Engineer: This site mixes greasy side chains, including a tryptophan and methionines, with charged ones. How does a small helical binder cover the nonpolar patches without stranding the charges? The target is an anti-sigma regulatory factor (Ser/Thr protein kinase) from Streptosporangium saharense.

Target sequence: MAELAFCLPDLPDVRDFAEAHAVQGGMTRERLADFLVAVNEVATNAVTHGHPTAKAVMRIWCVGRTLVVEVHDEGHWDPETPPGETPPAPFATSGMGLWVARMVSSDIRFETGAAGTFITMFFKV

Starting 64-residue minibinder: MTEEEIEKILRENFDEGYEAAVLAFVELKKQAESPEEKEMISRVFADLNFEYRDKKLKEEAEKQ

Co-folded model of the target and the binder:
């Protein structure tokens, strides 16, 4: 397992971190672009929806041939309408990045509570 | 389609806004005739997406 704490200006570093660990985990070049888009969108969400000085933590590990990426921030989501589950309506611009992340990952899960929000993405390598 | 043609389409849609870019990306992936073309579309979109997000961060920082 690898871990990186980050805030808004660190987003390019988050992409580099995620890329290095995806390659180490055996992710093929043809899957890497979609993976990094998902990482970028979820990481951006985490540091733009939290507190004004929000920090987030990304954790990456493998379970068999699945790369798991967890992003934790101290913000909260409305659990009645999990983000990214449906295509955006014509005027719905919020959640567009998370919708893309859902489209390109094998699975994505959202948990929110007193410790904040955890977004967990699953990618085949 | 060529990588240059795909880039032109996606860049034009990013100029319209992120929603337009995402919808164009989805449509290009649906219309793609091979796994190789789908992969190329994904690479081009990723590059433009990172450019877009990084530019917006710089613009917000400069307003402060």
């Amino acid at each position: 397992m690898a871990e990186l704490a980050f805030c808004l200006p660190d987003l390019p570093d988050v992409r580099d971190f995620a890329e290095a660990h995806a390659v180490q985990g055996g992710m093929t070049r043809e899957r890497l672009a979609d993976f990094l888009v998902a990482v970028n969108e979820v990481a951006t969400n985490a540091v733009t929806h939290g507190h004004p000085t929000a920090k987030a933590v990304m954790r990456i590990w493998c379970v068999g041939r699945t790369l798991v990426v967890e992003v934790h921030d101290e913000g909260h989501w409305d659990p009645e309408t999990p983000p990214g589950e449906t295509p955006p309506a014509p005027f719905a611009t919020s959640g567009m990045g998370l919708w893309v992340a859902r489209m390109v990952s094998s699975d994505i899960r959202f948990e929110t509570g007193a410790a904040g929000t955890f977004i967990t993405m699953f990618f085949k390598v | 389609m060529t990588e240059e043609e795909i880039e032109k389409i996606l860049r034009e849609n990013f100029d319209e806004g992120y929603e337009a870019a995402v919808l164009a990306f989805v449509e290009l992936k649906k219309q793609a005739e091979s796994p190789e073309e789908k992969e190329m579309i994904s690479r081009v979109f990723a590059d433009l997406n990172f450019e877009y997000r990084d530019k917006k961060l710089k613009e917000e920082a400069e307003k402060q």

Analyst: Its second and third helices face the site. All structures and binding changes here are computed by structure prediction, with nothing measured at the bench.

Engineer: Take V26->I + R43->E. The binder's V26 rests against target W99 and M103, while its R43 only grazes target A33.

Analyst: Predicted binding is essentially unchanged, so the starting sequence remains the working design. I26 keeps M103 but loses W99. E43 stays at the fringe, which may explain why reversing its charge is tolerated.

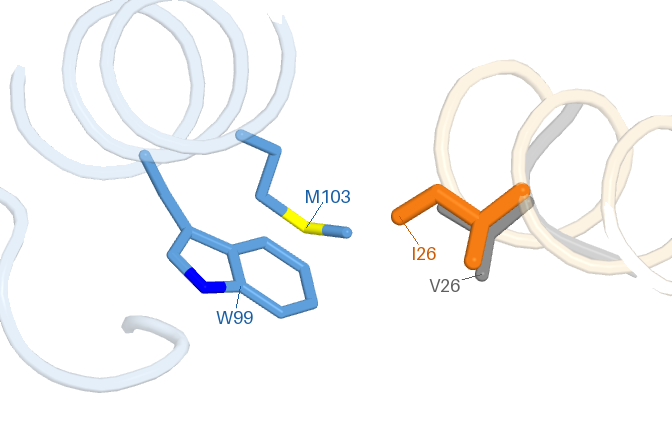
V26->I beside target W99 and M103, with the old side chain gray, the new one orange and target residues blue. In every panel, a dashed line is a polar contact in that particular model; some don't hold up in repeat predictions, and the text doesn't count them.

Engineer: What about E39->D + F50->Q? Binder E39 touches target E30, and F50 sits among target R15, L36, V37 and N40.

Analyst: The pair is predicted to be very harmful, with no reliable placement of the binder. A polar amide probably fills the ring's space poorly, though the shortened acid could contribute.

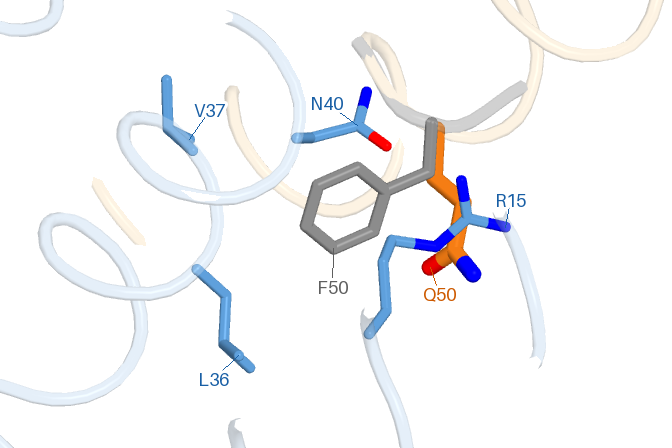
F50->Q laid onto the earlier design's pose, with target R15, L36, V37 and N40.

Engineer: And Y18->R + E19->R + E39->G? Binder Y18 hydrogen-bonds to target E41, both Y18 and E19 touch target M96, and E39 meets E30.

Analyst: This comes out far behind in the prediction, and the pose is uncertain. Arginine may not reproduce tyrosine's fit, and glycine can destabilize a helix, but the effects are inseparable.

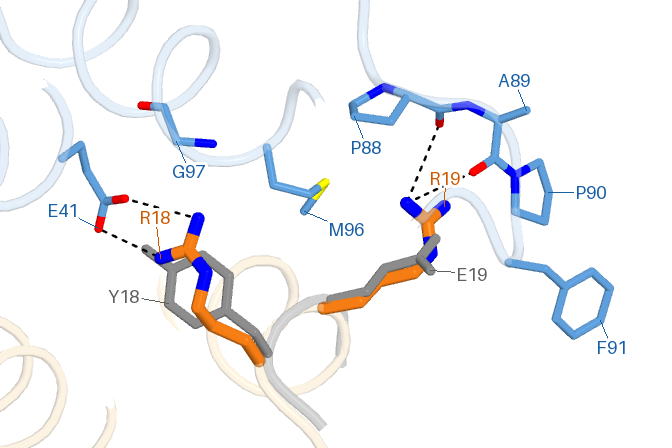
Y18->R + E19->R near target E41, M96, G97 and residues P88 to F91.

Engineer: Consider Y18->R + F50->L, replacing the binder's rings at target E41 and M96 and beside L36 and V37.

Analyst: It is predicted to bind much more weakly, without a dependable pose. Leucine is still hydrophobic and arginine could pair with an acid, so ring shape may matter at either position or both.

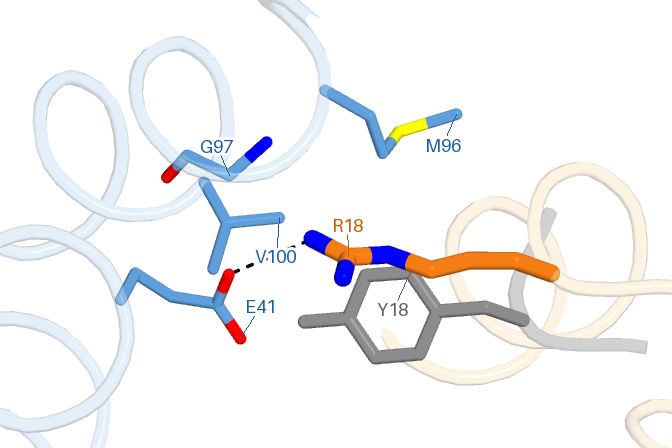
Y18->R with target E41, M96, G97 and V100.

Engineer: How does N49->T + L57->Q fare? Binder N49 hydrogen-bonds to target N40 and E41, and L57 lies against target L8 and L11.

Analyst: Predicted binding is sharply reduced, and no convincing complex emerges. Threonine may be too short for those hydrogen bonds, while glutamine would put a polar group against leucines.

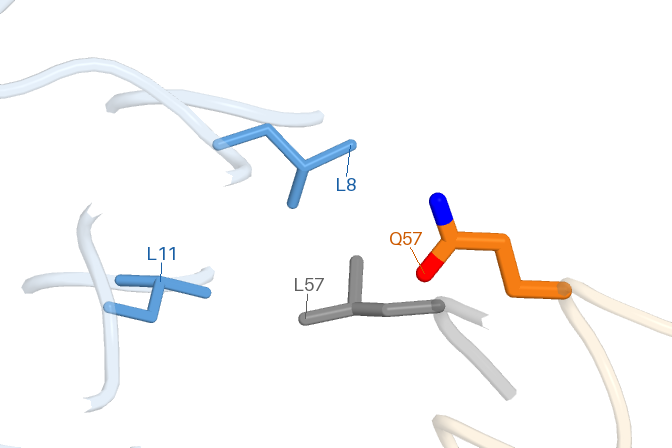
L57->Q beside target L8 and L11.

Engineer: Now S42->T + F45->L + R53->V. Binder S42 hydrogen-bonds to target D34, F45 covers V37, and R53 forms a salt bridge with E41.

Analyst: The design badly underperforms in silico, leaving its position unresolved. Valine cannot make that salt bridge, and both it and threonine are branched near the backbone, which helices tend to disfavor. No single cause is isolated.

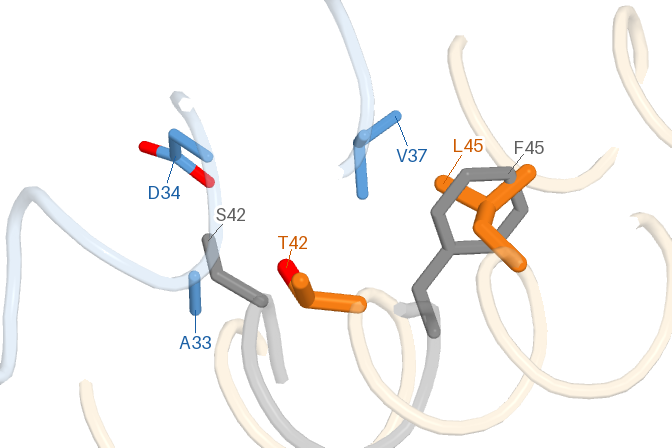
S42->T + F45->L near target A33, D34 and V37.

Engineer: E39->D + D54->E keeps both charges. Binder E39 touches target E30, and D54 pairs with target R15.

Analyst: It is predicted to be very harmful, with no trustworthy pose. Side-chain length may matter for the salt bridge or at the start of the third helix, but the contacts don't settle it.

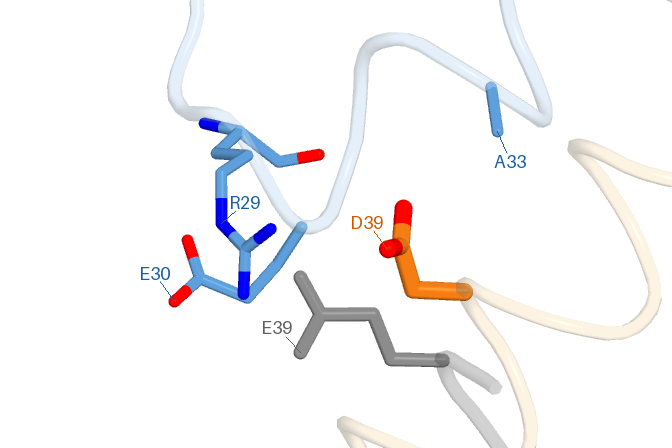
E39->D near target R29, E30 and A33.

Engineer: What happens with E39->Y + A46->N + R53->K? Those binder residues meet target E30, A33 and E41, respectively.

Analyst: It comes out plainly behind in the prediction. Y39 hydrogen-bonds to target R29, N46 to the backbone of A33 and V37, and K53 keeps the E41 salt bridge. However, binder F50 loses L36 and V37, and D54 loses R15. The larger N46 now touches L36 and V37 itself, so it may displace the ring.

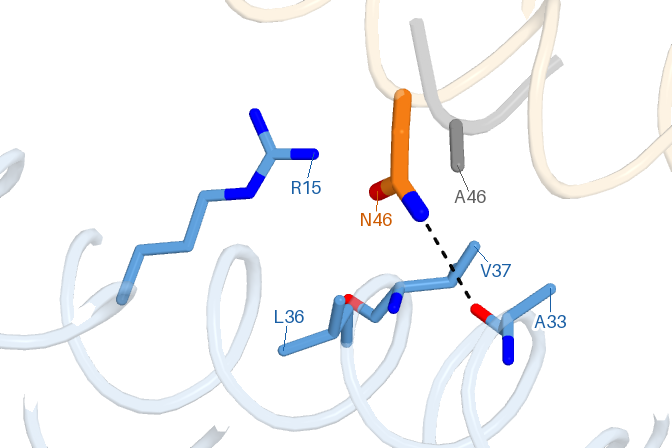
A46->N among target R15, A33, L36 and V37.

Engineer: And V26->L alone, where the binder's valine meets target W99 and M103?

Analyst: That is predicted to be harmless, with no clear gain, and the working design stays. Leucine keeps both contacts. Together with the isoleucine result, this suggests the patch accepts several aliphatic shapes.

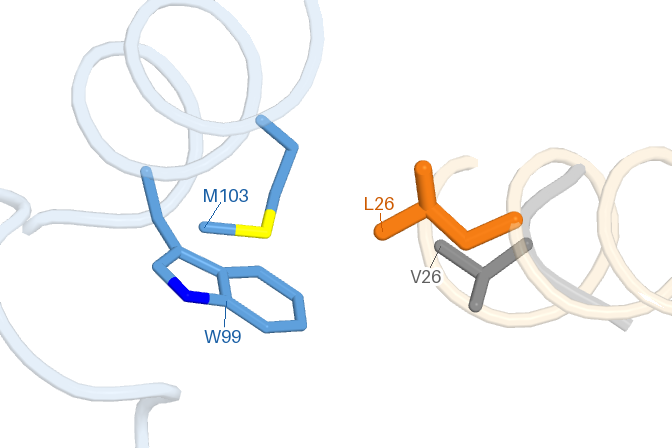
V26->L against target W99 and M103.

Engineer: Take L23->A + F50->W + L57->K. Binder L23 has no consistent partner, F50 sits by target L36 and V37, and L57 by L8 and L11.

Analyst: Predicted binding is greatly reduced, and the binder cannot be placed reliably. Tryptophan may be too bulky, lysine brings charge to a greasy patch, and alanine could weaken the binder's own packing.

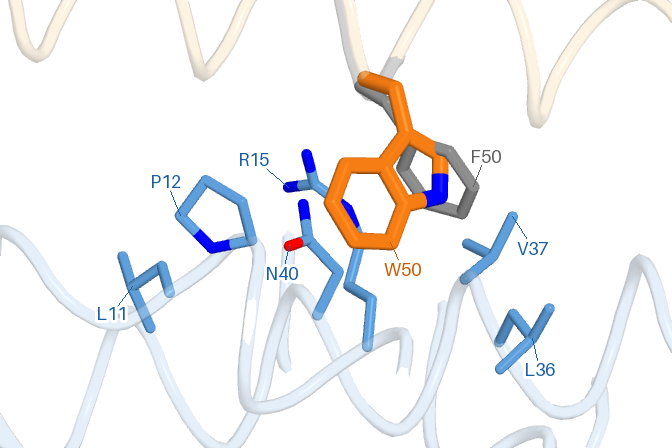
F50->W laid onto the earlier design's pose, with target L11, P12, R15, L36, V37 and N40.

Engineer: What of N49->T + F50->M? These binder neighbors supply hydrogen bonds to target N40 and E41 and the ring beside L36.

Analyst: The pair plainly underperforms in silico, and its pose is doubtful. Flexible methionine may replace a flat ring imperfectly, but threonine's share is unknown.

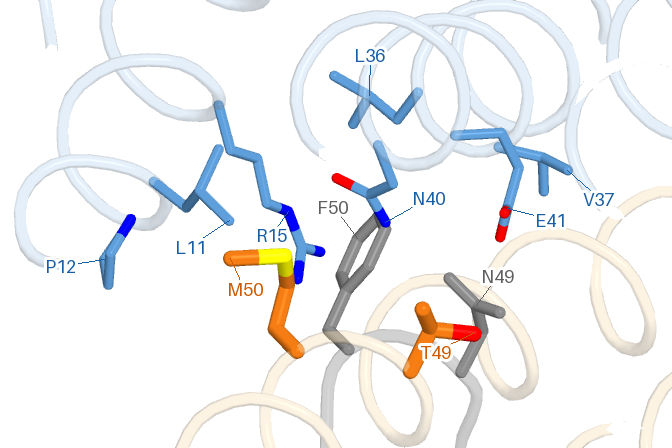
N49->T + F50->M near target R15, L36, V37, N40 and E41.

Engineer: Then E19->K + N49->L? Binder E19 touches target M96, and N49 hydrogen-bonds to N40 and E41.

Analyst: This is predicted to bind much more tightly and becomes the working design. K19 keeps M96 and reaches the target's loop at P90. L49 gives up the hydrogen bonds and lies against V37 and E41. Binder Y18 adds packing on E41 and R53 on T44, while A46 loses A33. Better nonpolar coverage may outweigh the lost bonds, though neither substitution can take the credit alone.

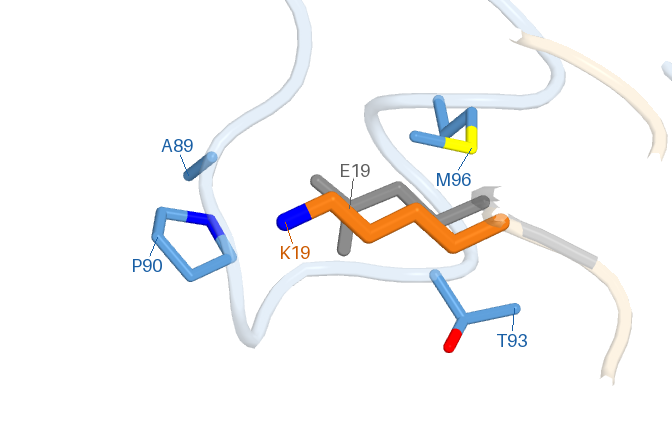
E19->K near target A89, P90, T93 and M96.

Engineer: How about A61->L? That binder alanine makes no lasting contact with the target.

Analyst: It is predicted to be clearly helpful and joins the working design. L61 reaches target P9, and binder L23 now touches W99. The longer side chain probably extends the hydrophobic patch begun by binder L57.

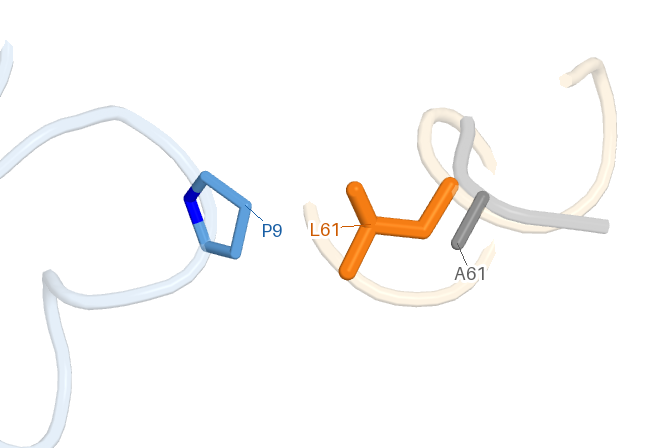
A61->L beside target P9.

Engineer: Consider Y18->F + R53->M + L61->E. Binder Y18 touches target M96 and hydrogen-bonds to E41 and the G97 backbone. R53 pairs with E41, and L61 covers P9.

Analyst: It comes out far behind in the prediction, with no credible pose. The substitutions remove two polar partners of target E41 and put an acid where leucine met proline. Any of these could be costly.

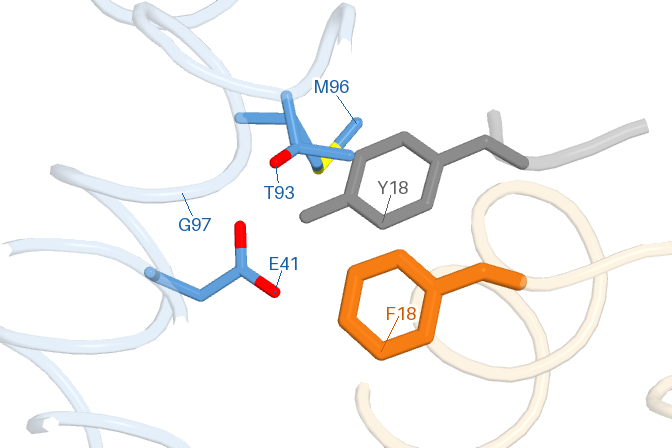
Y18->F near target E41, T93, M96 and G97.

Engineer: F50->Y adds just a hydroxyl to the binder's ring among target R15, L36, V37 and N40. What does that do?

Analyst: On its own, it is predicted to be very harmful. Y50 hydrogen-bonds to the L36 backbone but loses V37, while binder L49 picks up N40. Accommodating the hydroxyl probably shifts the ring, at a cost the new bond doesn't repay.

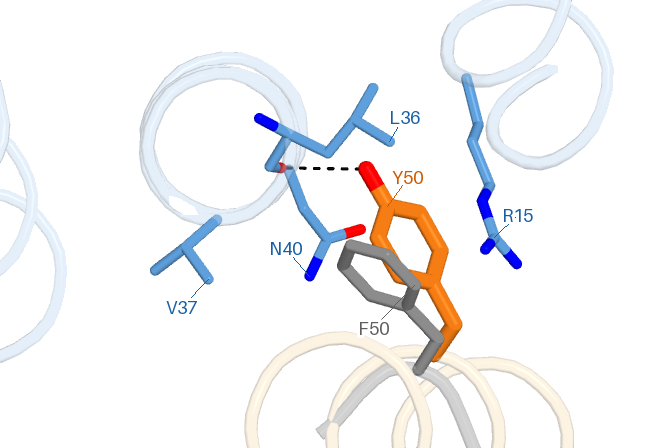
F50->Y with target R15, L36, V37 and N40.

Engineer: And E39->N + F50->Y, changing that same ring along with the binder's contact to target E30?

Analyst: Predicted binding is again greatly reduced. N39 adds a hydrogen bond to the E30 backbone, but Y50 makes the same trade as before. The tyrosine seems enough to explain the loss.

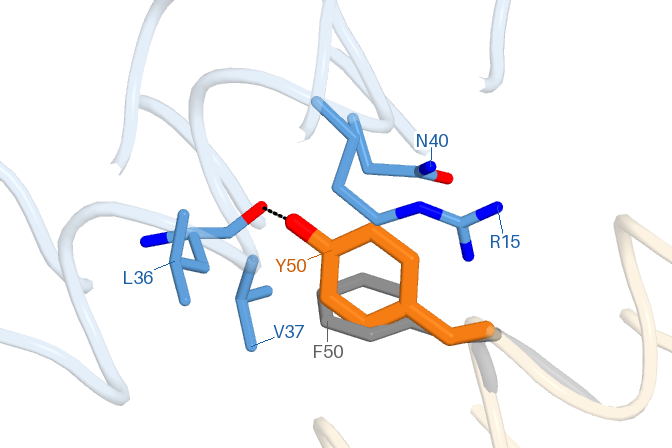
F50->Y, from the design that also carries E39->N, among target R15, L36, V37 and N40.

Engineer: What about K29->R + F45->Y + L49->Y? Binder K29 pairs with target D34, F45 covers V37, and L49 touches V37 and E41.

Analyst: This clearly outperforms the working design in silico and replaces it. Binder R29 keeps the salt bridge and Y45 keeps V37. Y49 lies against V37, N40 and E41 and hydrogen-bonds to N40 and E41. Binder A46 regains A33, and L61 adds L8. Tyrosine plausibly combines leucine's packing with asparagine's polar contacts, although its effect isn't isolated.

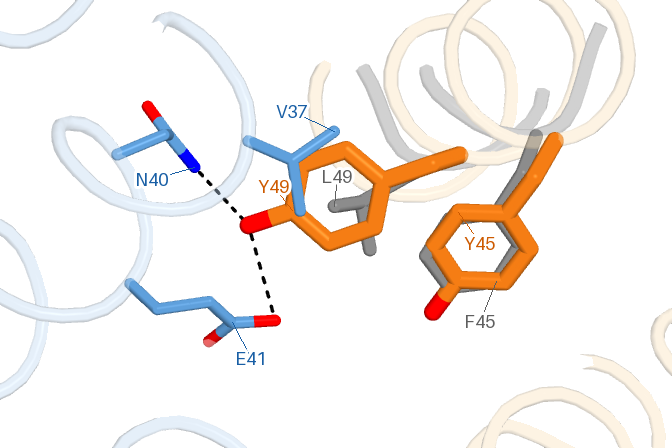
F45->Y + L49->Y near target V37, N40 and E41.

Engineer: Which design is best overall?

Analyst: That one, carrying E19->K + K29->R + F45->Y + N49->Y + A61->L relative to the start. It is predicted to bind much more tightly than the starting design, with a confidently modelled interface.

Final sequence: MTEEEIEKILRENFDEGYKAAVLAFVELRKQAESPEEKEMISRVYADLYFEYRDKKLKEELEKQ

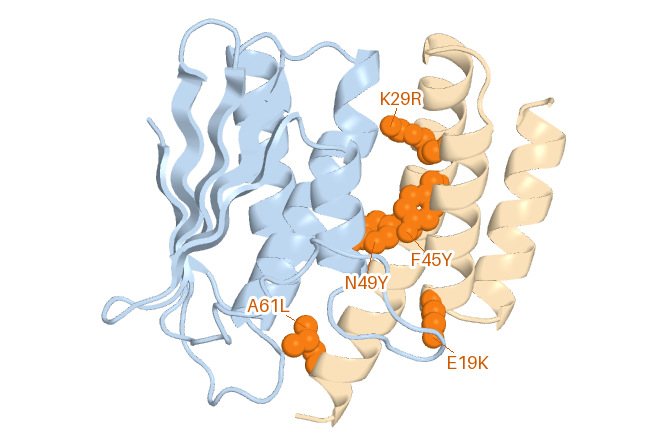
The whole final complex, with the target pale blue, the binder pale orange and side chains that differ from the start as orange spheres.

Engineer: So what does this target want from a binder?

Analyst: The predictions favor hydrophobic coverage with well-placed polar partners. On the binder's third helix, they favor phenylalanine at 50 against target L36 and V37, tyrosine at 49 reaching N40 and E41, and leucines at 57 and 61 over the patch around L8 and P9. On its second helix, K19, V22, L23, F25 and V26 cover the surface from target M96 to V104, with some freedom among aliphatic side chains at 26.

The best design also gives the target's charges partners: binder Y18 and R53 for E41, R29 and S42 for D34, and D54 for R15. The case for keeping these rests on contacts and combined substitutions, as does the caution against enlarging binder A46 or putting polar residues at 57 and 61. The clearest thing to avoid is tyrosine at 50, where a hydrogen bond comes at the expense of packing and predicted binding falls sharply.